Mutation series on a minibinder against a bacterial hydroxylase

Target, a bacterial hydroxylase: MKKSIQVNYLEIITPNVDQVCTSYSETLQVSFSEAIAELGGARTAALNSGDTLGIRTPMHDAEEPTTRPYYLVDDIKITVSEAENSGAQVLVPPMKTSHRSQCAIVSFDSIQNGFWQV

Starting binder: ETEEEKFLQLIIIGAYPYAALAFIALQKGDKELYEEMIEKFKEVYDDAMDYVDDNEDDLKDYDIDELKEFLGDFFDENLEYLKEVEKKLNQ

All structures and binding effects described here are computed predictions, not measurements.

Step 1. Y18V/A20L: predicted to be a worse binder. In the parent, the best design so far, these helix 1 residues rest on the target, Y18 on its M59 and A20 on its L91. The variant has no reliably modelled binding position, so its contacts cannot be read. Losing the ring at 18 or adding bulk at 20 could each be responsible. The starting design remains the parent.

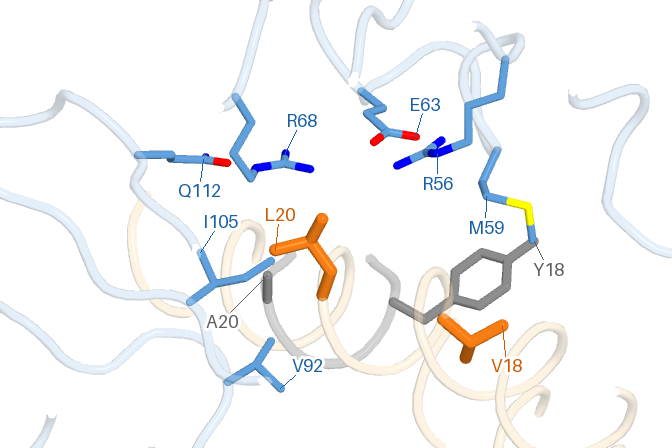
Y18V/A20L near target M59, R68, V92 and I105, with old side chains in gray, new ones in orange and target residues in blue. Only one of the repeated predictions is pictured each time, with dashes for its possible hydrogen bonds; the text counts only contacts that most of the models share.

Step 2. F70V on the target: a predicted wash. F70, on binder helix 3, touches target K96 and S98, while the smaller valine keeps only S98. The binder shifts: among other changes, its E66 gains a hydrogen bond to target H99, and its I13 trades target W116 for L39. Gains and losses may offset each other. The parent stays.

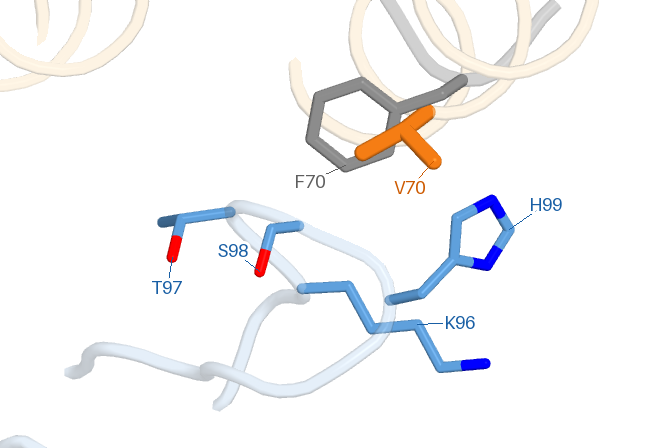
F70V beside target K96, T97, S98 and H99.

Step 3. The predicted effect of Y62F on binding is neutral. Y62 sits in a binder loop against target H99. Phenylalanine, which lacks the hydroxyl, holds no lasting contact there, and binder Y16 also loses touch with target T97. Neither contact appears to contribute much. The mutation is not kept.

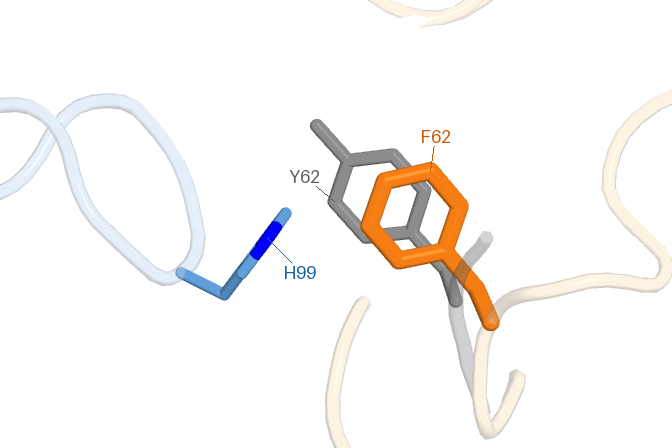
Y62F near target H99, with the old binder laid onto the new pose.

Step 4. With Q27M, the modelled interaction is undisturbed. Glutamine and methionine at this helix 1 position both just graze target Q89. So marginal a contact probably gives a nonpolar side chain little surface to bury. The parent is unchanged.

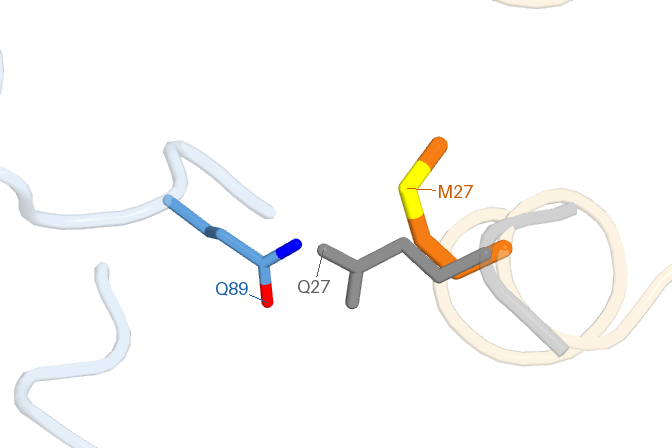
Q27M next to target Q89.

Step 5. L10V/M37Q: predicted to be a worse binder. In the parent, L10 on helix 1 lies against target L39, and M37 on helix 2 has no consistent target partner. The variant cannot be placed on the target with confidence. Valine may be too short to reach L39, or glutamine may upset the binder's own packing, and the pair does not separate these explanations. Both mutations are dropped.

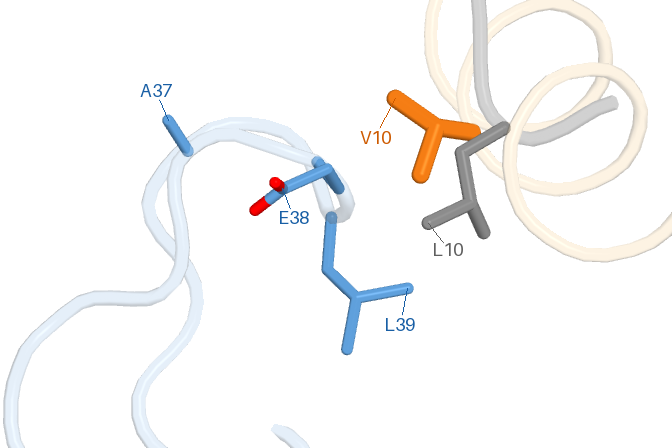
L10V beside target A37, E38 and L39.

Step 6. Y62M on the target: an expected wash. Like phenylalanine, methionine gives up the contact between this binder loop position and target H99. Two different replacements now lose it at no evident cost, which suggests that it is peripheral. The parent keeps Y62.

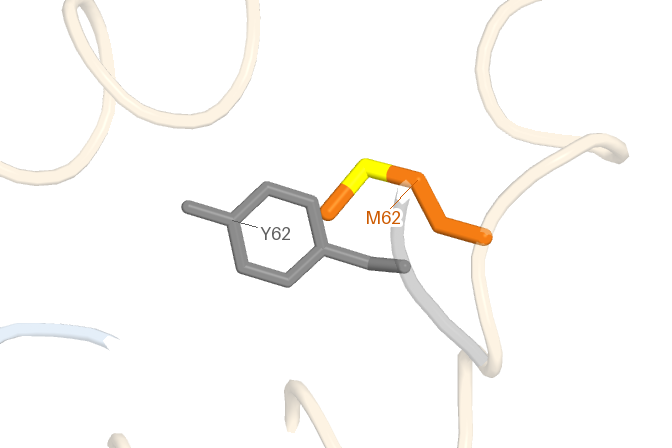
Y62M with the old binder laid onto the new pose and no target residue close enough to draw.

Step 7. The computed effect of Y16R on binding is detrimental. Y16 on binder helix 1 sits among target V92, T97, C103 and I105 and hydrogen bonds to the C103 backbone. The arginine variant yields no trustworthy complex. This patch is largely nonpolar, so burying a charge there is probably costly. The parent stays.

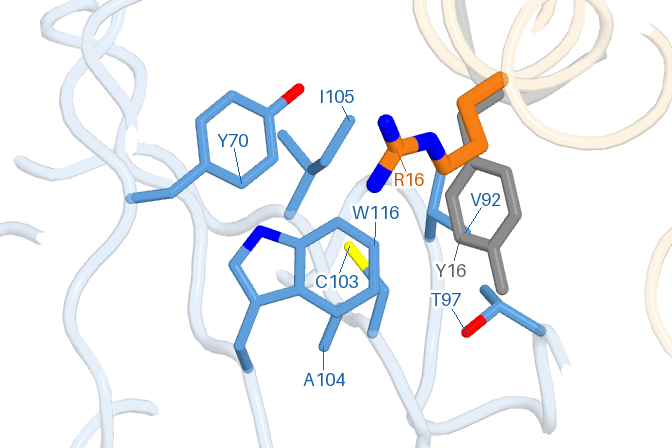
Y16R among target V92, T97, C103, A104 and I105.

Step 8. Due to Y81P, the predicted interaction is undermined. Y81 on binder helix 3 leans on target V90 and P93 and hydrogen bonds to the V90 backbone. With proline, the binder's placement is uncertain. Proline removes both the ring and the backbone NH that a helix uses, so the cause may be lost contacts, a distorted helix or both. Y81 is retained.

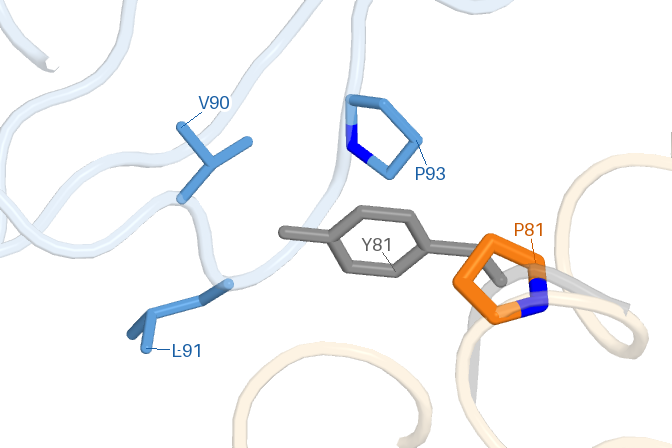
Y81P near target V90, L91 and P93, with the variant laid onto the earlier design's pose.

Step 9. Y16M: predicted to be a better binder. Methionine keeps the tyrosine's contacts with target V92, C103 and I105 and adds A104. It gives up T97 and the hydrogen bond to C103, while binder Y62 leaves target H99. A flexible, uncharged side chain probably fits this nonpolar strand surface better than a rigid ring or a charged arginine, by enough to outweigh the lost bond. Y16M is carried forward.

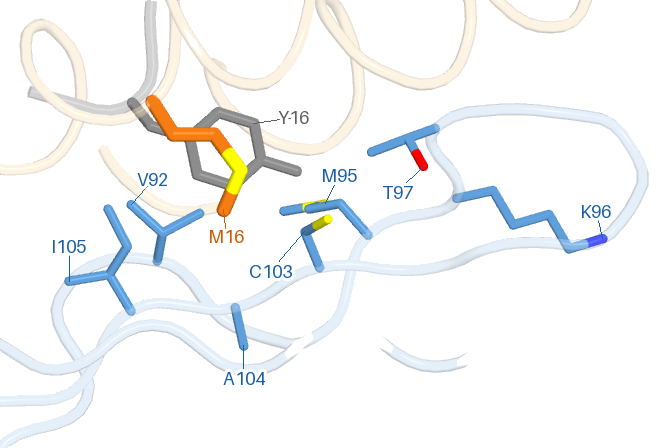
Y16M against target V92, T97, C103, A104 and I105.

Step 10. P17V on the target: a predicted improvement. P17 on binder helix 1 touches target M59, and valine reaches both M59 and R68. Further along the helix, binder F7 picks up target I36 and L39, and binder L10 picks up target Y9. Replacing proline restores a backbone NH, which may let a more regular helix lie closer to the target. P17V joins the parent.

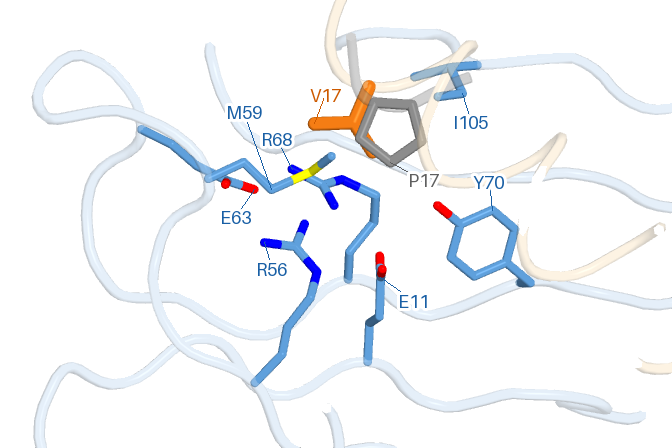
P17V near target R56, M59, E63 and R68.

Step 11. The expected effect of M37S/F70Q on binding is neutral. In the current parent, M37 touches target H60. Serine loses that contact, but binder L33 takes it up. Glutamine at 70 keeps the phenylalanine's contacts with target S98 and H99 and adds a hydrogen bond to the H99 backbone. The exchanges bring no net gain, and neither mutation is kept.

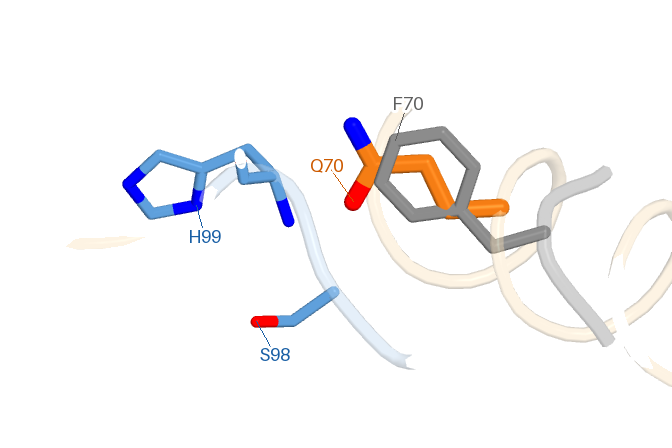
F70Q beside target S98 and H99.

Step 12. Due to V17M/Y81F, the modelled interaction is weakened. Methionine at 17 keeps target M59 and R68 and extends to E63. Phenylalanine at 81 keeps target P93 and adds L91, but loses the hydrogen bond to the V90 backbone. Binder Q9 also loses its hydrogen bond to target S101. A longer nonpolar chain among charged residues may be unfavorable, or the lost bonds may matter, but neither mutation is isolated. The parent stays.

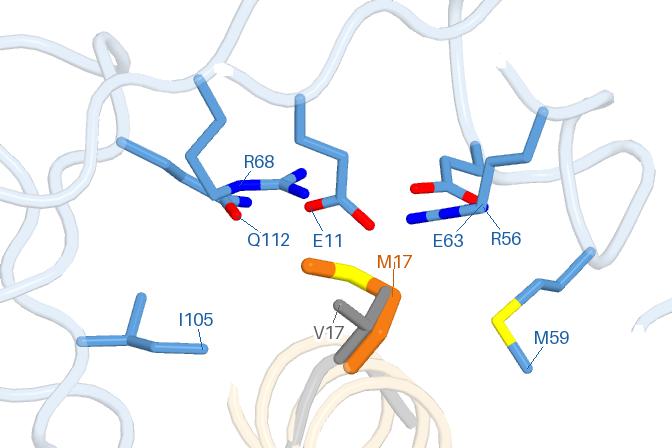
V17M near target R56, M59, E63 and R68.

Step 13. F7R/F23N: predicted to be a better binder. On binder helix 1, F7 lies across target I36, E38 and L39, whereas arginine keeps I36 and forms a salt bridge with E38. Asparagine at 23 stays against target L91, as F23 does, and adds hydrogen bonds to the V90 and L91 backbone. Binder I24 also gains target L91, while binder Q27 and Y81 lose their hydrogen bonds to the target. Both new side chains seem to satisfy polar groups that a phenyl ring only covers, though the credit cannot be divided. Both are carried forward.

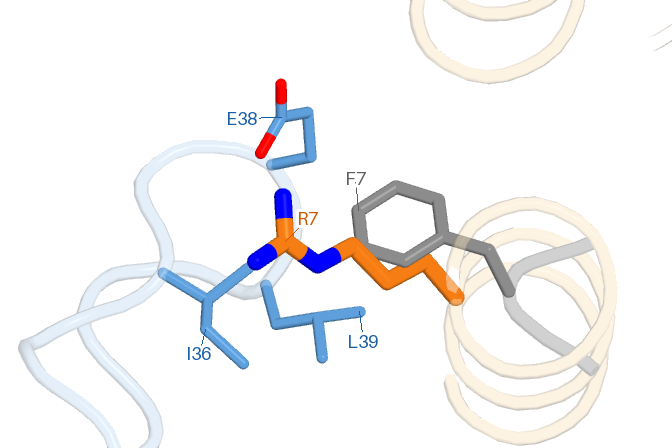
F7R beside target I36, E38 and L39.

Step 14. A20T/N23V on the target: a predicted impairment. Binder A20 touches target L91 and I105, and threonine keeps only L91. Valine at 23 also stays on L91, but its side chain cannot make the asparagine's hydrogen bonds. Binder V17 loses target R68, and new hydrogen bonds from binder Q27 and Y81 evidently do not compensate. Crowding at 20 and loss of the amide at 23 are both plausible causes. The pair is dropped.

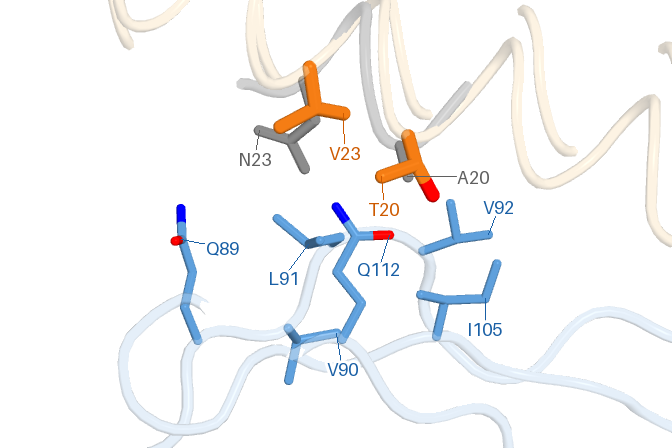
A20T/N23V near target Q89, V90, L91 and I105.

Step 15. The computed effect of Q9M/L33W on binding is neutral. Methionine at 9 on helix 1 rests on target W116, just as glutamine does. Tryptophan at 33 on helix 2 keeps the leucine's contact with target A62 and adds H60. Binder L21 gains target M59 and E63, while binder Y18 loses a hydrogen bond to the M59 backbone. The added contacts bring no evident benefit, and the parent is unchanged.

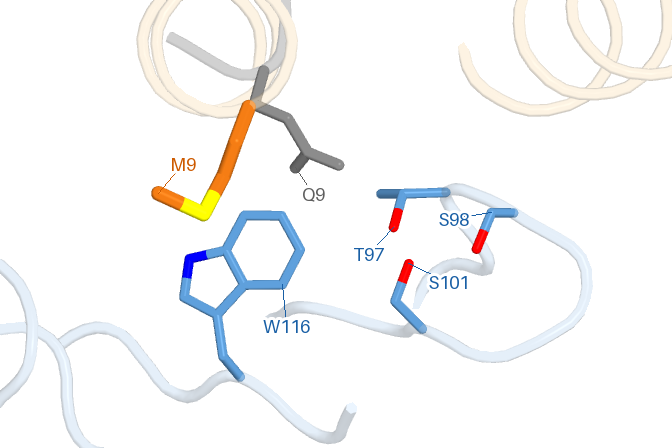
Q9M near target T97, S98, S101 and W116.

Step 16. Due to A20L/E77I, the predicted interaction is severely undermined. Leucine at 20 touches the same target residues as alanine, L91 and I105. On binder helix 3, E77 lies against target M95, but isoleucine only brushes P93. The binder shifts, and its R7, L10 and I11 lose target I36, Y9 and L39, respectively, although its K28 gains a salt bridge with target E64. Bulk at 20 may lever helix 1 out of place, which would fit steps 1 and 14, but each case includes a second mutation. The parent stays.

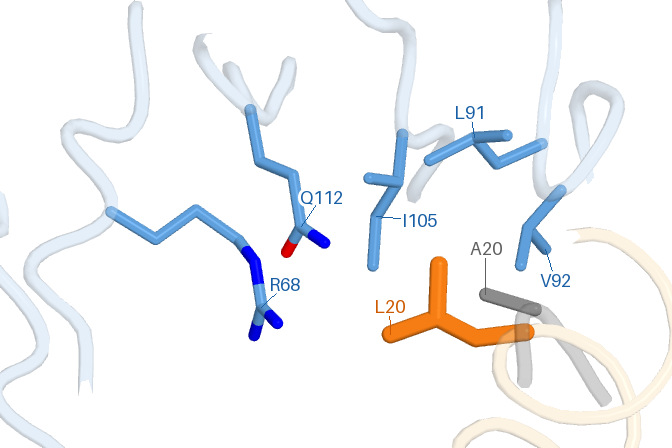
A20L among target R68, L91, V92, I105 and Q112.

Step 17. N78F: predicted to be a worse binder. N78 on binder helix 3 rests on target M95, while phenylalanine meets V92 and P93 instead. No other contacts change, and the swap alone does not explain the result. The ring may simply be too large for this spot. N78 is retained.

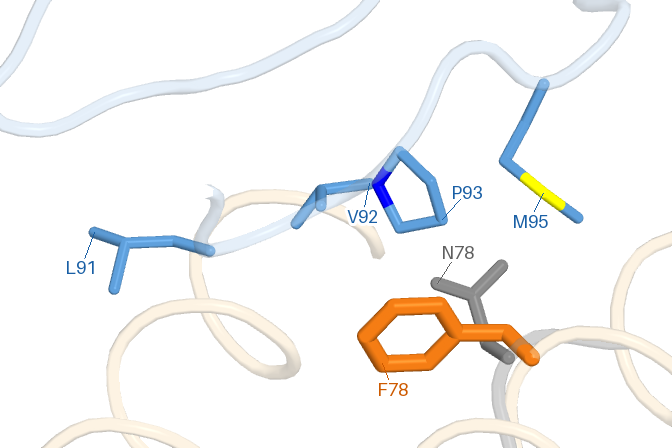
N78F near target L91, V92, P93 and M95.

Step 18. I24L/F70V on the target: a predicted improvement. Binder position 24 on helix 1 touches target L91 before and after, and position 70 keeps target K96, T97 and S98, so the contacts do not account for the gain. F70V alone is neutral in step 2, but on a different parent, which leaves its role here open. Leucine's greater preference for helices is one possible contribution. Both mutations are kept.

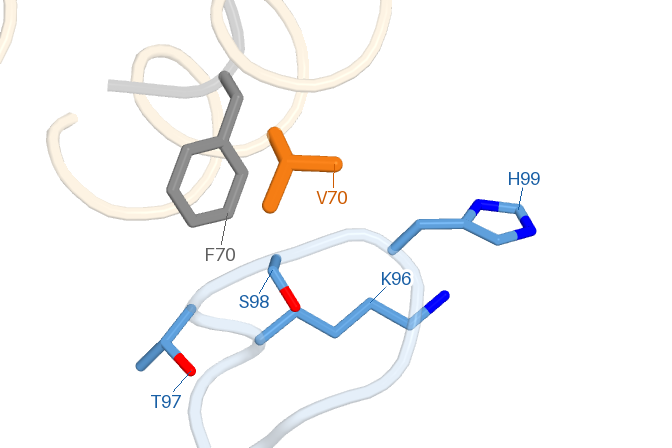
F70V beside target K96, T97, S98 and H99.

The best design of the series carries F7R/Y16M/P17V/F23N/I24L/F70V and is predicted to bind far better than the start, with a confidently modelled interface.

Final binder: ETEEEKRLQLIIIGAMVYAALANLALQKGDKELYEEMIEKFKEVYDDAMDYVDDNEDDLKDYDIDELKEVLGDFFDENLEYLKEVEKKLNQ

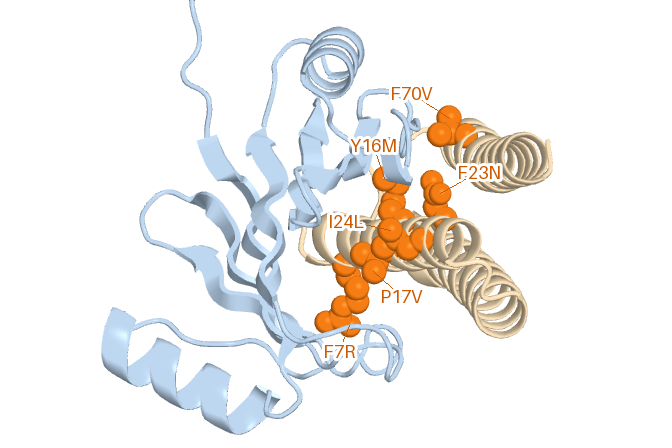
The whole final complex, with the target in pale blue, the binder in pale orange and side chains that differ from the start as orange spheres.

Against this target, the predictions favor a binder whose helix 1 carries most of the interface with nonpolar side chains. The clearest preferences, each from a single mutation, are methionine at 16, against target V92, C103, A104 and I105, and valine over proline at 17, against target M59 and R68. Binder L10, I11 and I13 extend this face across target Y9, L39, Y70 and W116. On helix 3, binder F74, E77 and N78 cover target M95, and binder Y81 covers target P93.

Paired mutations suggest, less firmly, a small alanine at 20, an asparagine at 23 to hydrogen bond with the target's L91 backbone, and leucine at 24 together with valine at 70. Arginine at 7 also belongs to a favored pair, though the final model shows it on target I36 without the salt bridge to E38. Binder positions 9, 27, 33, 62 and 70 tolerate the replacements tried. The predictions disfavor arginine at 16, proline at 17 or 81 and phenylalanine at 78, and every variant with a side chain larger than alanine at 20 is predicted to bind worse.